Scientist: This site on MinC, the bacterial septum site-determining protein, mixes exposed aromatic and aliphatic side chains with charges of both signs. How does an antibody Fv cover the greasy parts while accommodating those charges?

The target is: PPPAGLTVRHPVRSGQVIYVPHGDLVVLSPVSSGAELIANDNIHVYAPLRGRAMAGAHNNADASIFCMSLEAEFVSIAGRYLMADEIPDEHRGKPARISVQNDGLVITRL

The starting Fv is: VH: DVQLQESGPSLVKPSQTLSLTCSVTGDSIKNFGGSWIRKFPGNRLEYMGYVGRKKSTYYNPSLKSRISITRDTSKNQYYLDLNSVTTEDTATYYCANFLLEYWGQGTLVTVSA VL: DIVLTQSPATLSVTPGNSVSLSCRASQSVDGRLHWYQQKSHESPRLLIKAVSALASGIPSRFSGSGSGTDFTLSINSVETEDFGMYFCQQDKSRLATFGGGTKLEIK

Folding the sequences together gives this model.
Amino acid sequence: PPPAGLTVRHPVRSGQVIYVPHGDLVVLSPVSSGAELIANDNIHVYAPLRGRAMAGAHNNADASIFCMSLEAEFVSIAGRYLMADEIPDEHRGKPARISVQNDGLVITRL
Amino acid sequence: DVQLQESGPSLVKPSQTLSLTCSVTGDSIKNFGGSWIRKFPGNRLEYMGYVGRKKSTYYNPSLKSRISITRDTSKNQYYLDLNSVTTEDTATYYCANFLLEYWGQGTLVTVSA
Amino acid sequence: DIVLTQSPATLSVTPGNSVSLSCRASQSVDGRLHWYQQKSHESPRLLIKAVSALASGIPSRFSGSGSGTDFTLSINSVETEDFGMYFCQQDKSRLATFGGGTKLEIK
């Protein structure tokens, strides 16, 4: 069976890249600007997400990104993306789920 | 199975405008942006610019106001216009998505009198 | 512009042996370092995203590593289909740049 995902308890700092080839990535500390998270499945950030997150990286459009404060530079799921300036103000800095609906990224309130 | 394919002239005279089309199949370009990259003789690759999901653009400063990258979502196509070409613009031109994950097969454009 | 310097320019190897290709950036690229393969008469193919993330469909004999400004692409047990050009690319800046390439050829 593929390995279980990864849980990261420490802050993810600028310049660091966390890559999880199988399973979910769970981050329990802030993700700084300049940091990058990549998972083929879901990404959960129970803290502010200020860097970049790429879930469903191998075309898994069912993946989601969850965060406690959406301050990301960039988010993507299965090749669909949003840049920081495309995040609606109503969601910026708020708890959020990012998912694919109707073949595009949708942000919903947690 | 996103596929990109470049089309346009293979020979352009100096001072003319080079115009290329990138046709995309397998997904809607509304979901990703489009980029143009060229490869010069001698294997040097140069990023030319992109047009994003909201039609925002970025162009390589070395190309300044000579370049225009546009898109037509109804035709699922991206376009490159490069004005006032010289022989130094001879290269193989590739289109790709914003993240440079999917590339077209490339088209050689020769600029010659 | 962020300059990427690849070395060696040419690497000769017997199939079955392992190799490492180097890419050095003129300044930190914050993990925004990617690797491409290009064979004769083909377009570039993405191998490694963001230092170490294997692209879809790429064999596990390819791996990437690095920190700071120094990055490495490793190929474990080179196969005959692996010969060709390898480029690193950064997009930390809005202006993406590419390295000059390493040619991997049969010894």
């Amino acid at each position: 069976p593929p390995p279980a995902g990864l849980t990261v308890r420490h802050p993810v700092r600028s310049g660091q890249v966390i890559y999880v080839p199988h399973g979910d990535l769970v981050v329990l500390s802030p993700v700084s600007s300049g940091a990058e998270l990549i998972a083929n499945d879901n990404i959960h950030v129970y803290a502010p997400l200020r860097g970049r997150a790429m879930a469903g990286a191998h075309n898994n459009a069912d993946a989601s990104i969850f965060c406690m404060s959406l301050e990301a530079e960039f988010v993507s799921i299965a090749g669909r993306y949003l840049m920081a300036d495309e995040i609606p103000d109503e969601h910026r800095g708020k708890p959020a789920r990012i998912s694919v609906q109707n073949d595009g990224l949708v942000i919903t309130r947690l | 199975d996103v596929q990109l394919q470049e089309s346009g002239p293979s020979l352009v005279k100096p001072s003319q405008t080079l115009s290329l089309t990138c046709s995309v199949t397998g997904d809607s370009i509304k979901n990703f942006g489009g980029s143009w990259i060229r490869k010069f003789p001698g294997n040097r690759l140069e990023y030319m610019g992109y047009v994003g999901r909201k039609k925002s653009t970025y162009y390589n400063p070395s190309l300044k106001s000579r370049i225009s990258i546009t898109r037509d979502t109804s035709k699922n196509q991206y376009y490159l216009d490069l004005n006032s070409v010289t022989t130094e613009d001879t290269a193989t031109y590739y289109c790709a998505n914003f993240l440079l994950e999917y590339w077209g097969q490339g088209t050689l454009v020769t600029v010659s009198a | 512009d962020i300059v990427l310097t690849q070395s060696p320019a040419t690497l000769s190897v017997t199939p079955g042996n392992s190799v490492s290709l180097s890419c050095r950036a003129s300044q930190s690229v914050d993990g925004r370092l990617h690797w491409y393969q290009q064979k004769s008469h083909e377009s570039p193919r993405l191998l490694i995203k963001a230092v170490s993330a294997l692209a879809s469909g790429i064999p596990s004999r390819f791996s990437g590593s690095g920190s700071g400004t120094d990055f490495t692409l490793s190929i474990n047990s080179v196969e005959t289909e692996d010969f060709g050009m390898y480029f690193c690319q950064q997009d930390k800046s809005r202006l993406a740049t590419f390295g000059g390439g390493t040619k991997l050829e049969i010894k």

Colleague: Every structure and binding outcome here is computed, not measured. H: and L: mark the binder's heavy and light chains, and target residues have no prefix. Numbering runs sequentially along each chain.

Scientist: Taking the best design so far as the baseline, what is expected of L:serine 56 to aspartate?

Colleague: Binding is likely much impaired. This CDR-L2 serine rests against His58, and with aspartate no reliable binding pose emerges. A negative charge may be unwelcome there.

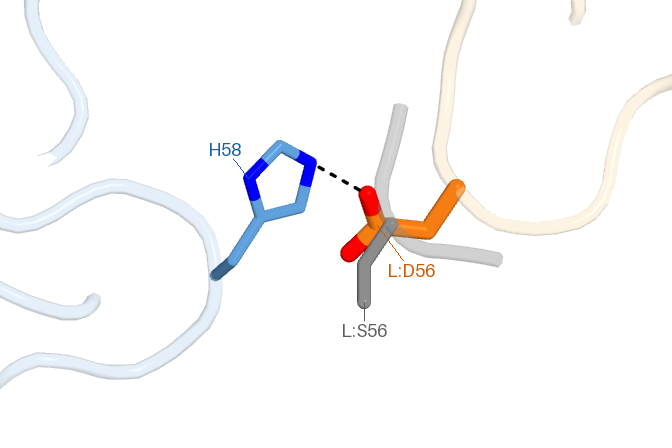
L:Serine 56 to aspartate beside His58, with the old side chain gray, the new one orange and target residues blue. The close-ups each come from a single predicted structure, whose polar contacts are dashed; only those that persist from model to model count as bonds in the text.

Scientist: Does L:arginine 32 to proline gain affinity?

Colleague: No, predicted affinity falls sharply. This CDR-L1 arginine forms a salt bridge with Glu36, despite nearby Arg52. The candidate has no dependable pose; proline removes the charge and may also distort the loop.

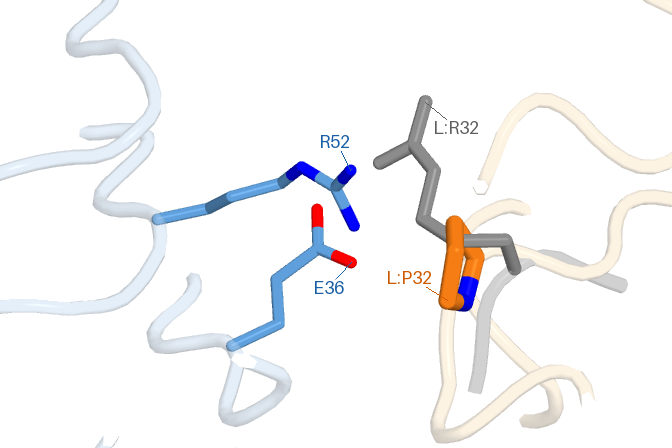
L:Arginine 32 to proline, with Glu36 and Arg52.

Scientist: Does H:glycine 33 to asparagine favour binding or disfavour it?

Colleague: It strongly disfavours predicted binding. The CDR-H1 glycine grazes Tyr81, and the edited complex is uncertain. Perhaps there is no room for a side chain.

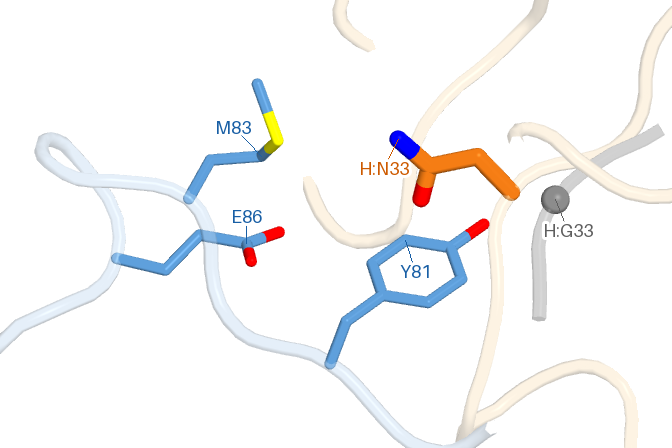
H:Glycine 33 to asparagine, with Tyr81, Met83 and Glu86.

Scientist: What is the outlook for H:lysine 54 to tyrosine?

Colleague: Binding is expected to be far weaker. The CDR-H2 lysine lies against Glu86, which plausibly prefers a positive neighbour to an aromatic ring. The tyrosine cannot be placed reliably.

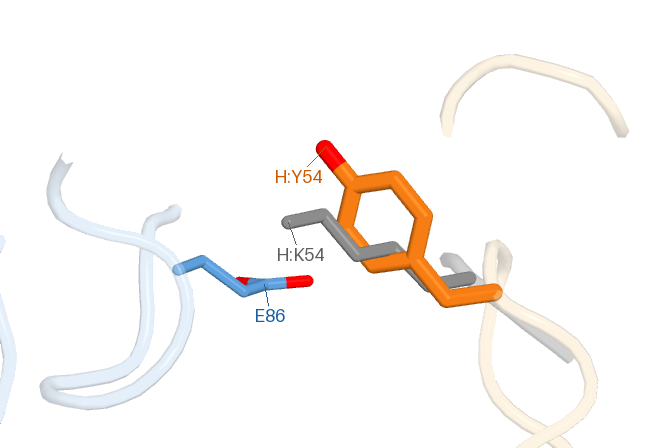
H:Lysine 54 to tyrosine, overlaid on the earlier pose beside Glu86.

Scientist: Does H:phenylalanine 32 to tyrosine raise affinity?

Colleague: No, modelled affinity drops steeply. Phenylalanine brushes Gly79 and Tyr81, whereas tyrosine presses on Gly79 and Arg80. Meanwhile H:Asn31 leaves Arg80, and H:Arg53 loses its hydrogen bond to the Tyr81 backbone. The added hydroxyl may shift CDR-H1 unfavourably.

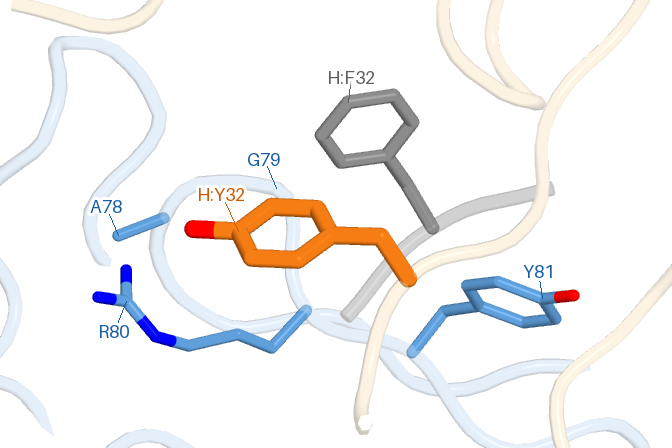
H:Phenylalanine 32 to tyrosine, with Gly79, Arg80 and Tyr81.

Scientist: Does H:aspartate 27 to lysine help or hurt?

Colleague: Neither, the prediction suggests, so the baseline stays. This CDR-H1 position gains a hydrogen bond to Asn59 but trades one like-charged neighbour, Asp103, for another, Arg80. The same two contacts disappear as in the previous candidate, so their loss alone may not explain that drop.

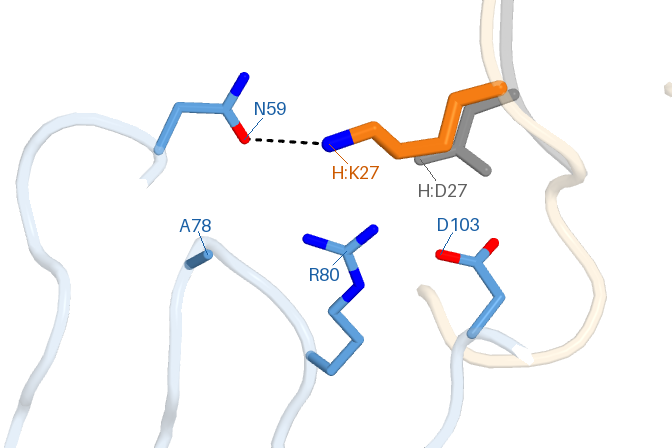
H:Aspartate 27 to lysine, with Asn59, Arg80 and Asp103.

Scientist: How should L:aspartate 30 to leucine fare?

Colleague: Predicted binding improves, and this becomes the baseline. Both side chains sit against Gly15 from CDR-L1. Leucine probably covers that glycine without the cost of stripping water from a carboxylate.

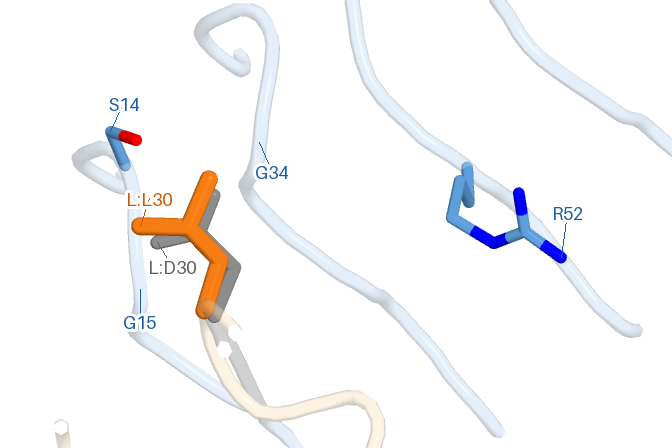
L:Aspartate 30 to leucine, with Ser14, Gly15, Gly34 and Arg52.

Scientist: Is there a gain from H:asparagine 31 to aspartate with H:phenylalanine 98 to tryptophan?

Colleague: No, computed affinity is much lower. H:Asn31 touches Arg80 and hydrogen-bonds to Asp103, while H:Phe98 in CDR-H3 meets Tyr81 and Met83. Aspartate could repel Asp103, or tryptophan could be too bulky, but the pose is unresolved and neither edit is isolated.

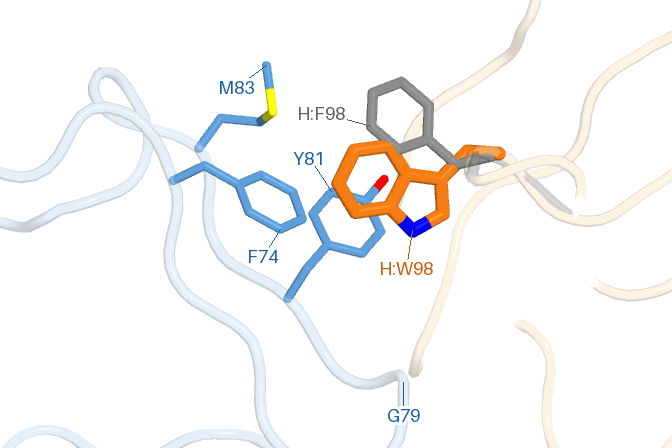
H:Phenylalanine 98 to tryptophan, overlaid on the earlier pose with Phe74, Tyr81 and Met83.

Scientist: Is binding favoured by H:leucine 99 to tyrosine plus L:leucine 30 to tyrosine?

Colleague: It is heavily disfavoured in the prediction. The leucines cover Phe74 and Gly15 respectively, and the candidate finds no convincing arrangement. Either larger ring might crowd its site.

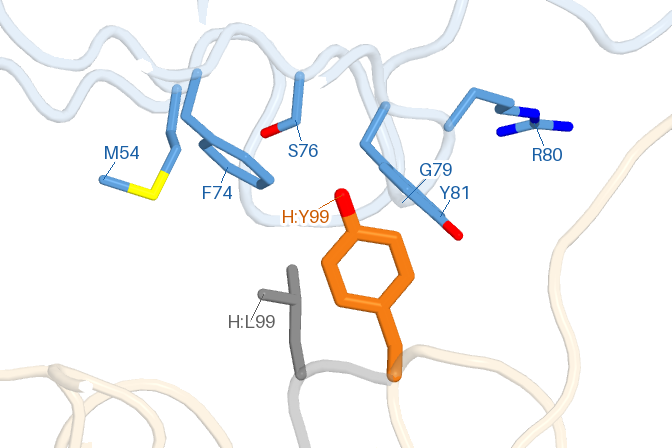
H:Leucine 99 to tyrosine, with Met54, Phe74, Gly79 and Tyr81.

Scientist: What about H:phenylalanine 98 to arginine with L:serine 52 to aspartate?

Colleague: Expected binding is far poorer. The phenylalanine lies on Tyr81 and Met83, and the CDR-L2 serine skims Val17 and Tyr19. No trustworthy pose results. Both edits bring charge to largely nonpolar surfaces, so either could be responsible.

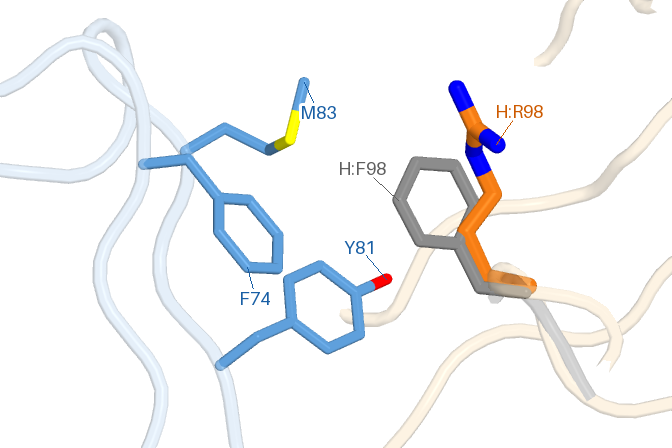
H:Phenylalanine 98 to arginine, overlaid on the earlier pose with Phe74, Tyr81 and Met83.

Scientist: Does affinity rise with H:phenylalanine 32 to isoleucine and L:glycine 31 to serine?

Colleague: Yes, predicted affinity rises greatly, and both join the baseline. Isoleucine keeps the light touch on Gly79 and Tyr81. Serine grazes Gln16 and Gly34 as well as glycine's neighbours Gly15, Val17 and Glu36, and H:Arg53 now nestles against Glu86. These modest changes don't explain so large a gain or show which edit supplies it.

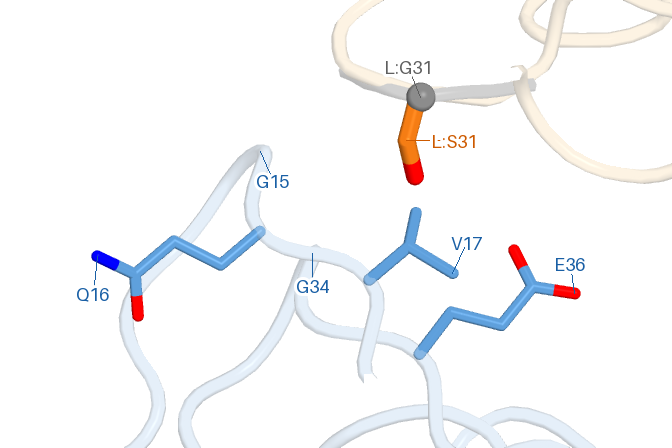
L:Glycine 31 to serine, with Gly15, Gln16, Val17, Gly34 and Glu36.

Scientist: Which way does H:asparagine 31 to tyrosine push binding?

Colleague: Sharply down, as modelled. The position moves from Arg80 to Asp103 and Gly104, while H:Ile32 takes up contact with Arg80. The H:Arg53 salt bridge to Glu86 and the L:Ala50 contact with Val17 both vanish, suggesting that the ring displaces the wider interface.

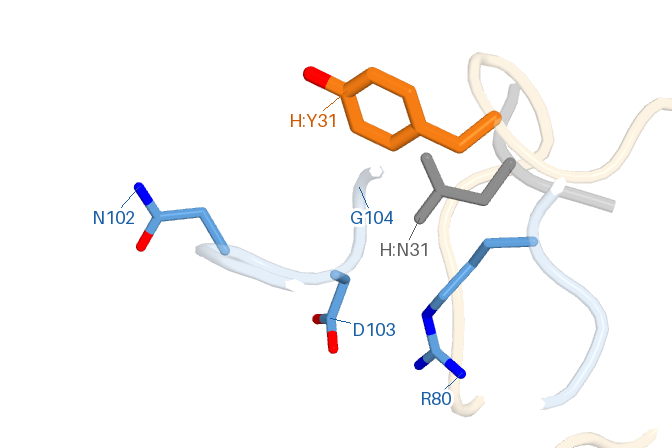
H:Asparagine 31 to tyrosine, with Arg80, Asp103 and Gly104.

Scientist: What is the forecast for L:alanine 53 to proline?

Colleague: Binding is likely impaired. Proline keeps alanine's contacts with Tyr19 and Ile38 and adds Val17, while H:Asn31 gains a backbone hydrogen bond with Tyr81. Those contacts don't explain the decline, though proline might strain CDR-L2.

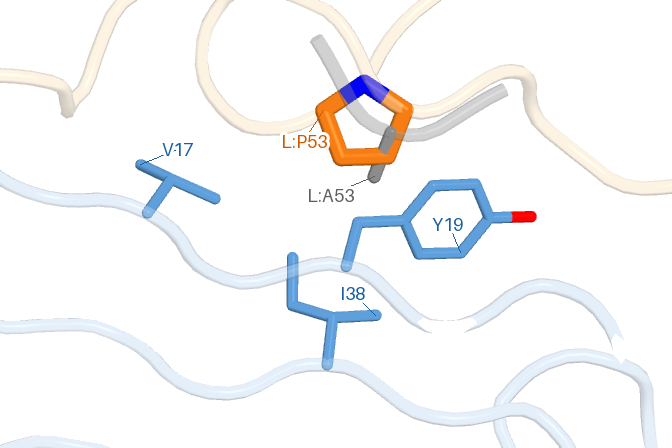
L:Alanine 53 to proline, with Val17, Tyr19 and Ile38.

Scientist: Does H:leucine 99 to alanine increase affinity?

Colleague: No, it greatly reduces predicted affinity. This CDR-H3 leucine leans on Phe74, which a methyl group probably cannot reach, and the candidate has no well-defined pose.

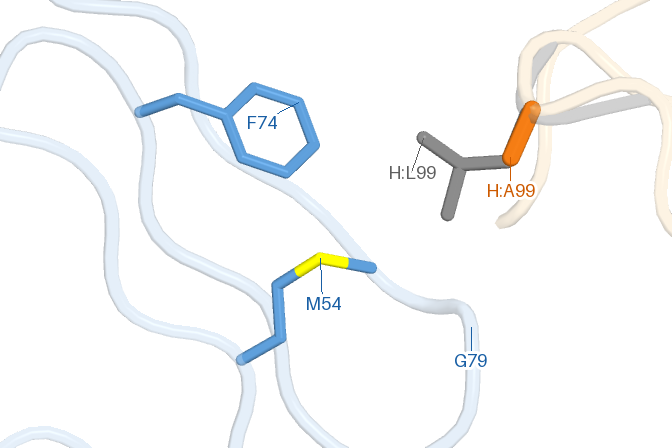
H:Leucine 99 to alanine, overlaid on the earlier pose with Met54, Phe74 and Gly79.

Scientist: Does L:serine 52 to isoleucine favour binding?

Colleague: It does in the prediction, and it enters the baseline. Where serine only skims Val17 and Tyr19, isoleucine sits firmly against both. A branched hydrocarbon seems a better match for that nonpolar strand surface.

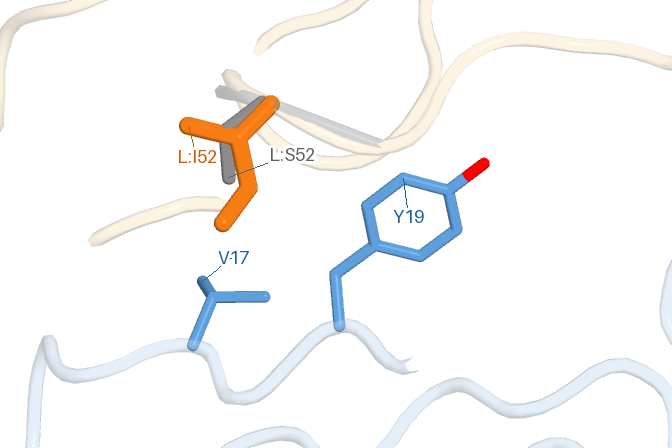
L:Serine 52 to isoleucine, with Val17 and Tyr19.

Scientist: How does L:isoleucine 52 to valine with L:serine 56 to leucine compare?

Colleague: Expected binding is comparable, so neither is kept. Valine still covers Val17 and Tyr19, and leucine still meets His58. Unless the effects cancel, this suggests that the earlier trouble with L:Asp56 comes from charge more than size.

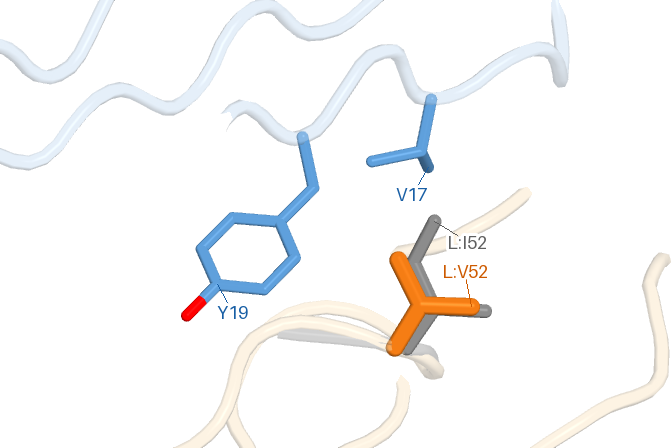
L:Isoleucine 52 to valine, with Val17 and Tyr19.

Scientist: Does L:serine 31 to alanine bring a gain?

Colleague: No, computed affinity is about unchanged, and serine stays. Alanine still brushes Gly15, Val17 and Glu36, but not Gln16 or Gly34. The hydroxyl and those extra touches appear dispensable.

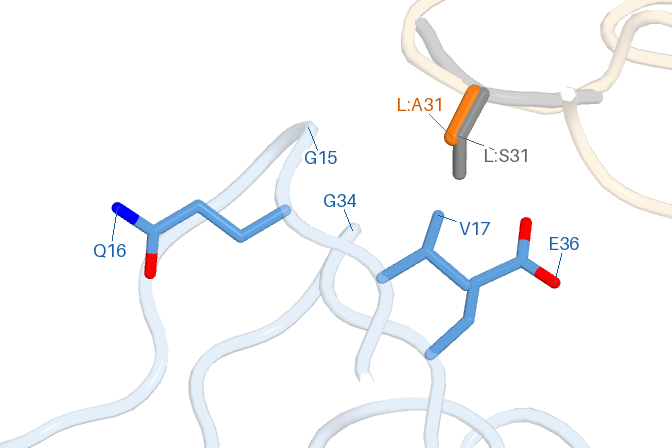
L:Serine 31 to alanine, with Gly15, Gln16, Val17, Gly34 and Glu36.

Scientist: Which design is best overall?

Colleague: The one carrying H:Ile32, L:Leu30, L:Ser31 and L:Ile52. It has a confidently modelled interface and is predicted to bind far better than the start.

Its sequence is: VH: DVQLQESGPSLVKPSQTLSLTCSVTGDSIKNIGGSWIRKFPGNRLEYMGYVGRKKSTYYNPSLKSRISITRDTSKNQYYLDLNSVTTEDTATYYCANFLLEYWGQGTLVTVSA VL: DIVLTQSPATLSVTPGNSVSLSCRASQSVLSRLHWYQQKSHESPRLLIKAVIALASGIPSRFSGSGSGTDFTLSINSVETEDFGMYFCQQDKSRLATFGGGTKLEIK

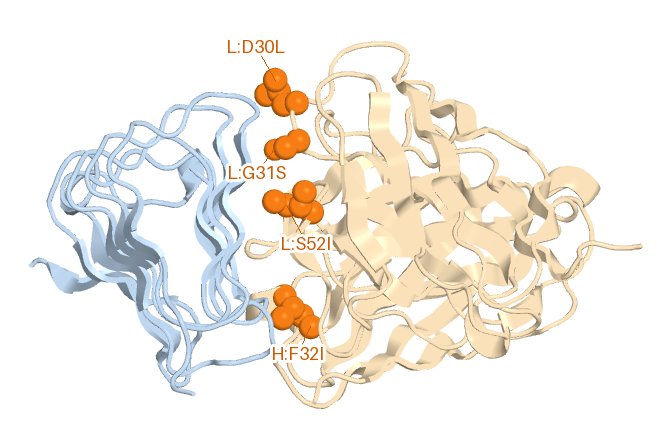
The final complex, with the target pale blue, the binder pale orange and side chains that differ from the start as orange spheres.

Scientist: So what does this target want from a binder?

Colleague: The predictions favour moderately sized nonpolar side chains on its uncharged patches: H:Phe98 on Tyr81 and Met83, H:Leu99 on Phe74 and Gly79, L:Leu30 on Gly15, and L:Ile52, or perhaps valine, on Val17 and Tyr19.

Around these, the best model pairs opposite charges: L:Arg32 with Glu36, H:Arg53 with Glu86, and the more replaceable H:Asp27 with Arg80. The predictions also favour keeping H:Asn31, H:Gly33 and H:Lys54, and combining H:Ile32 with serine or alanine at L:31.

They argue against proline at L:32 or L:53, aspartate at L:56, shrinking H:99 to alanine, and tyrosine at H:31, H:32 or H:54. With less certainty, since the edits come in pairs, they also discourage charges or larger rings on the nonpolar patches.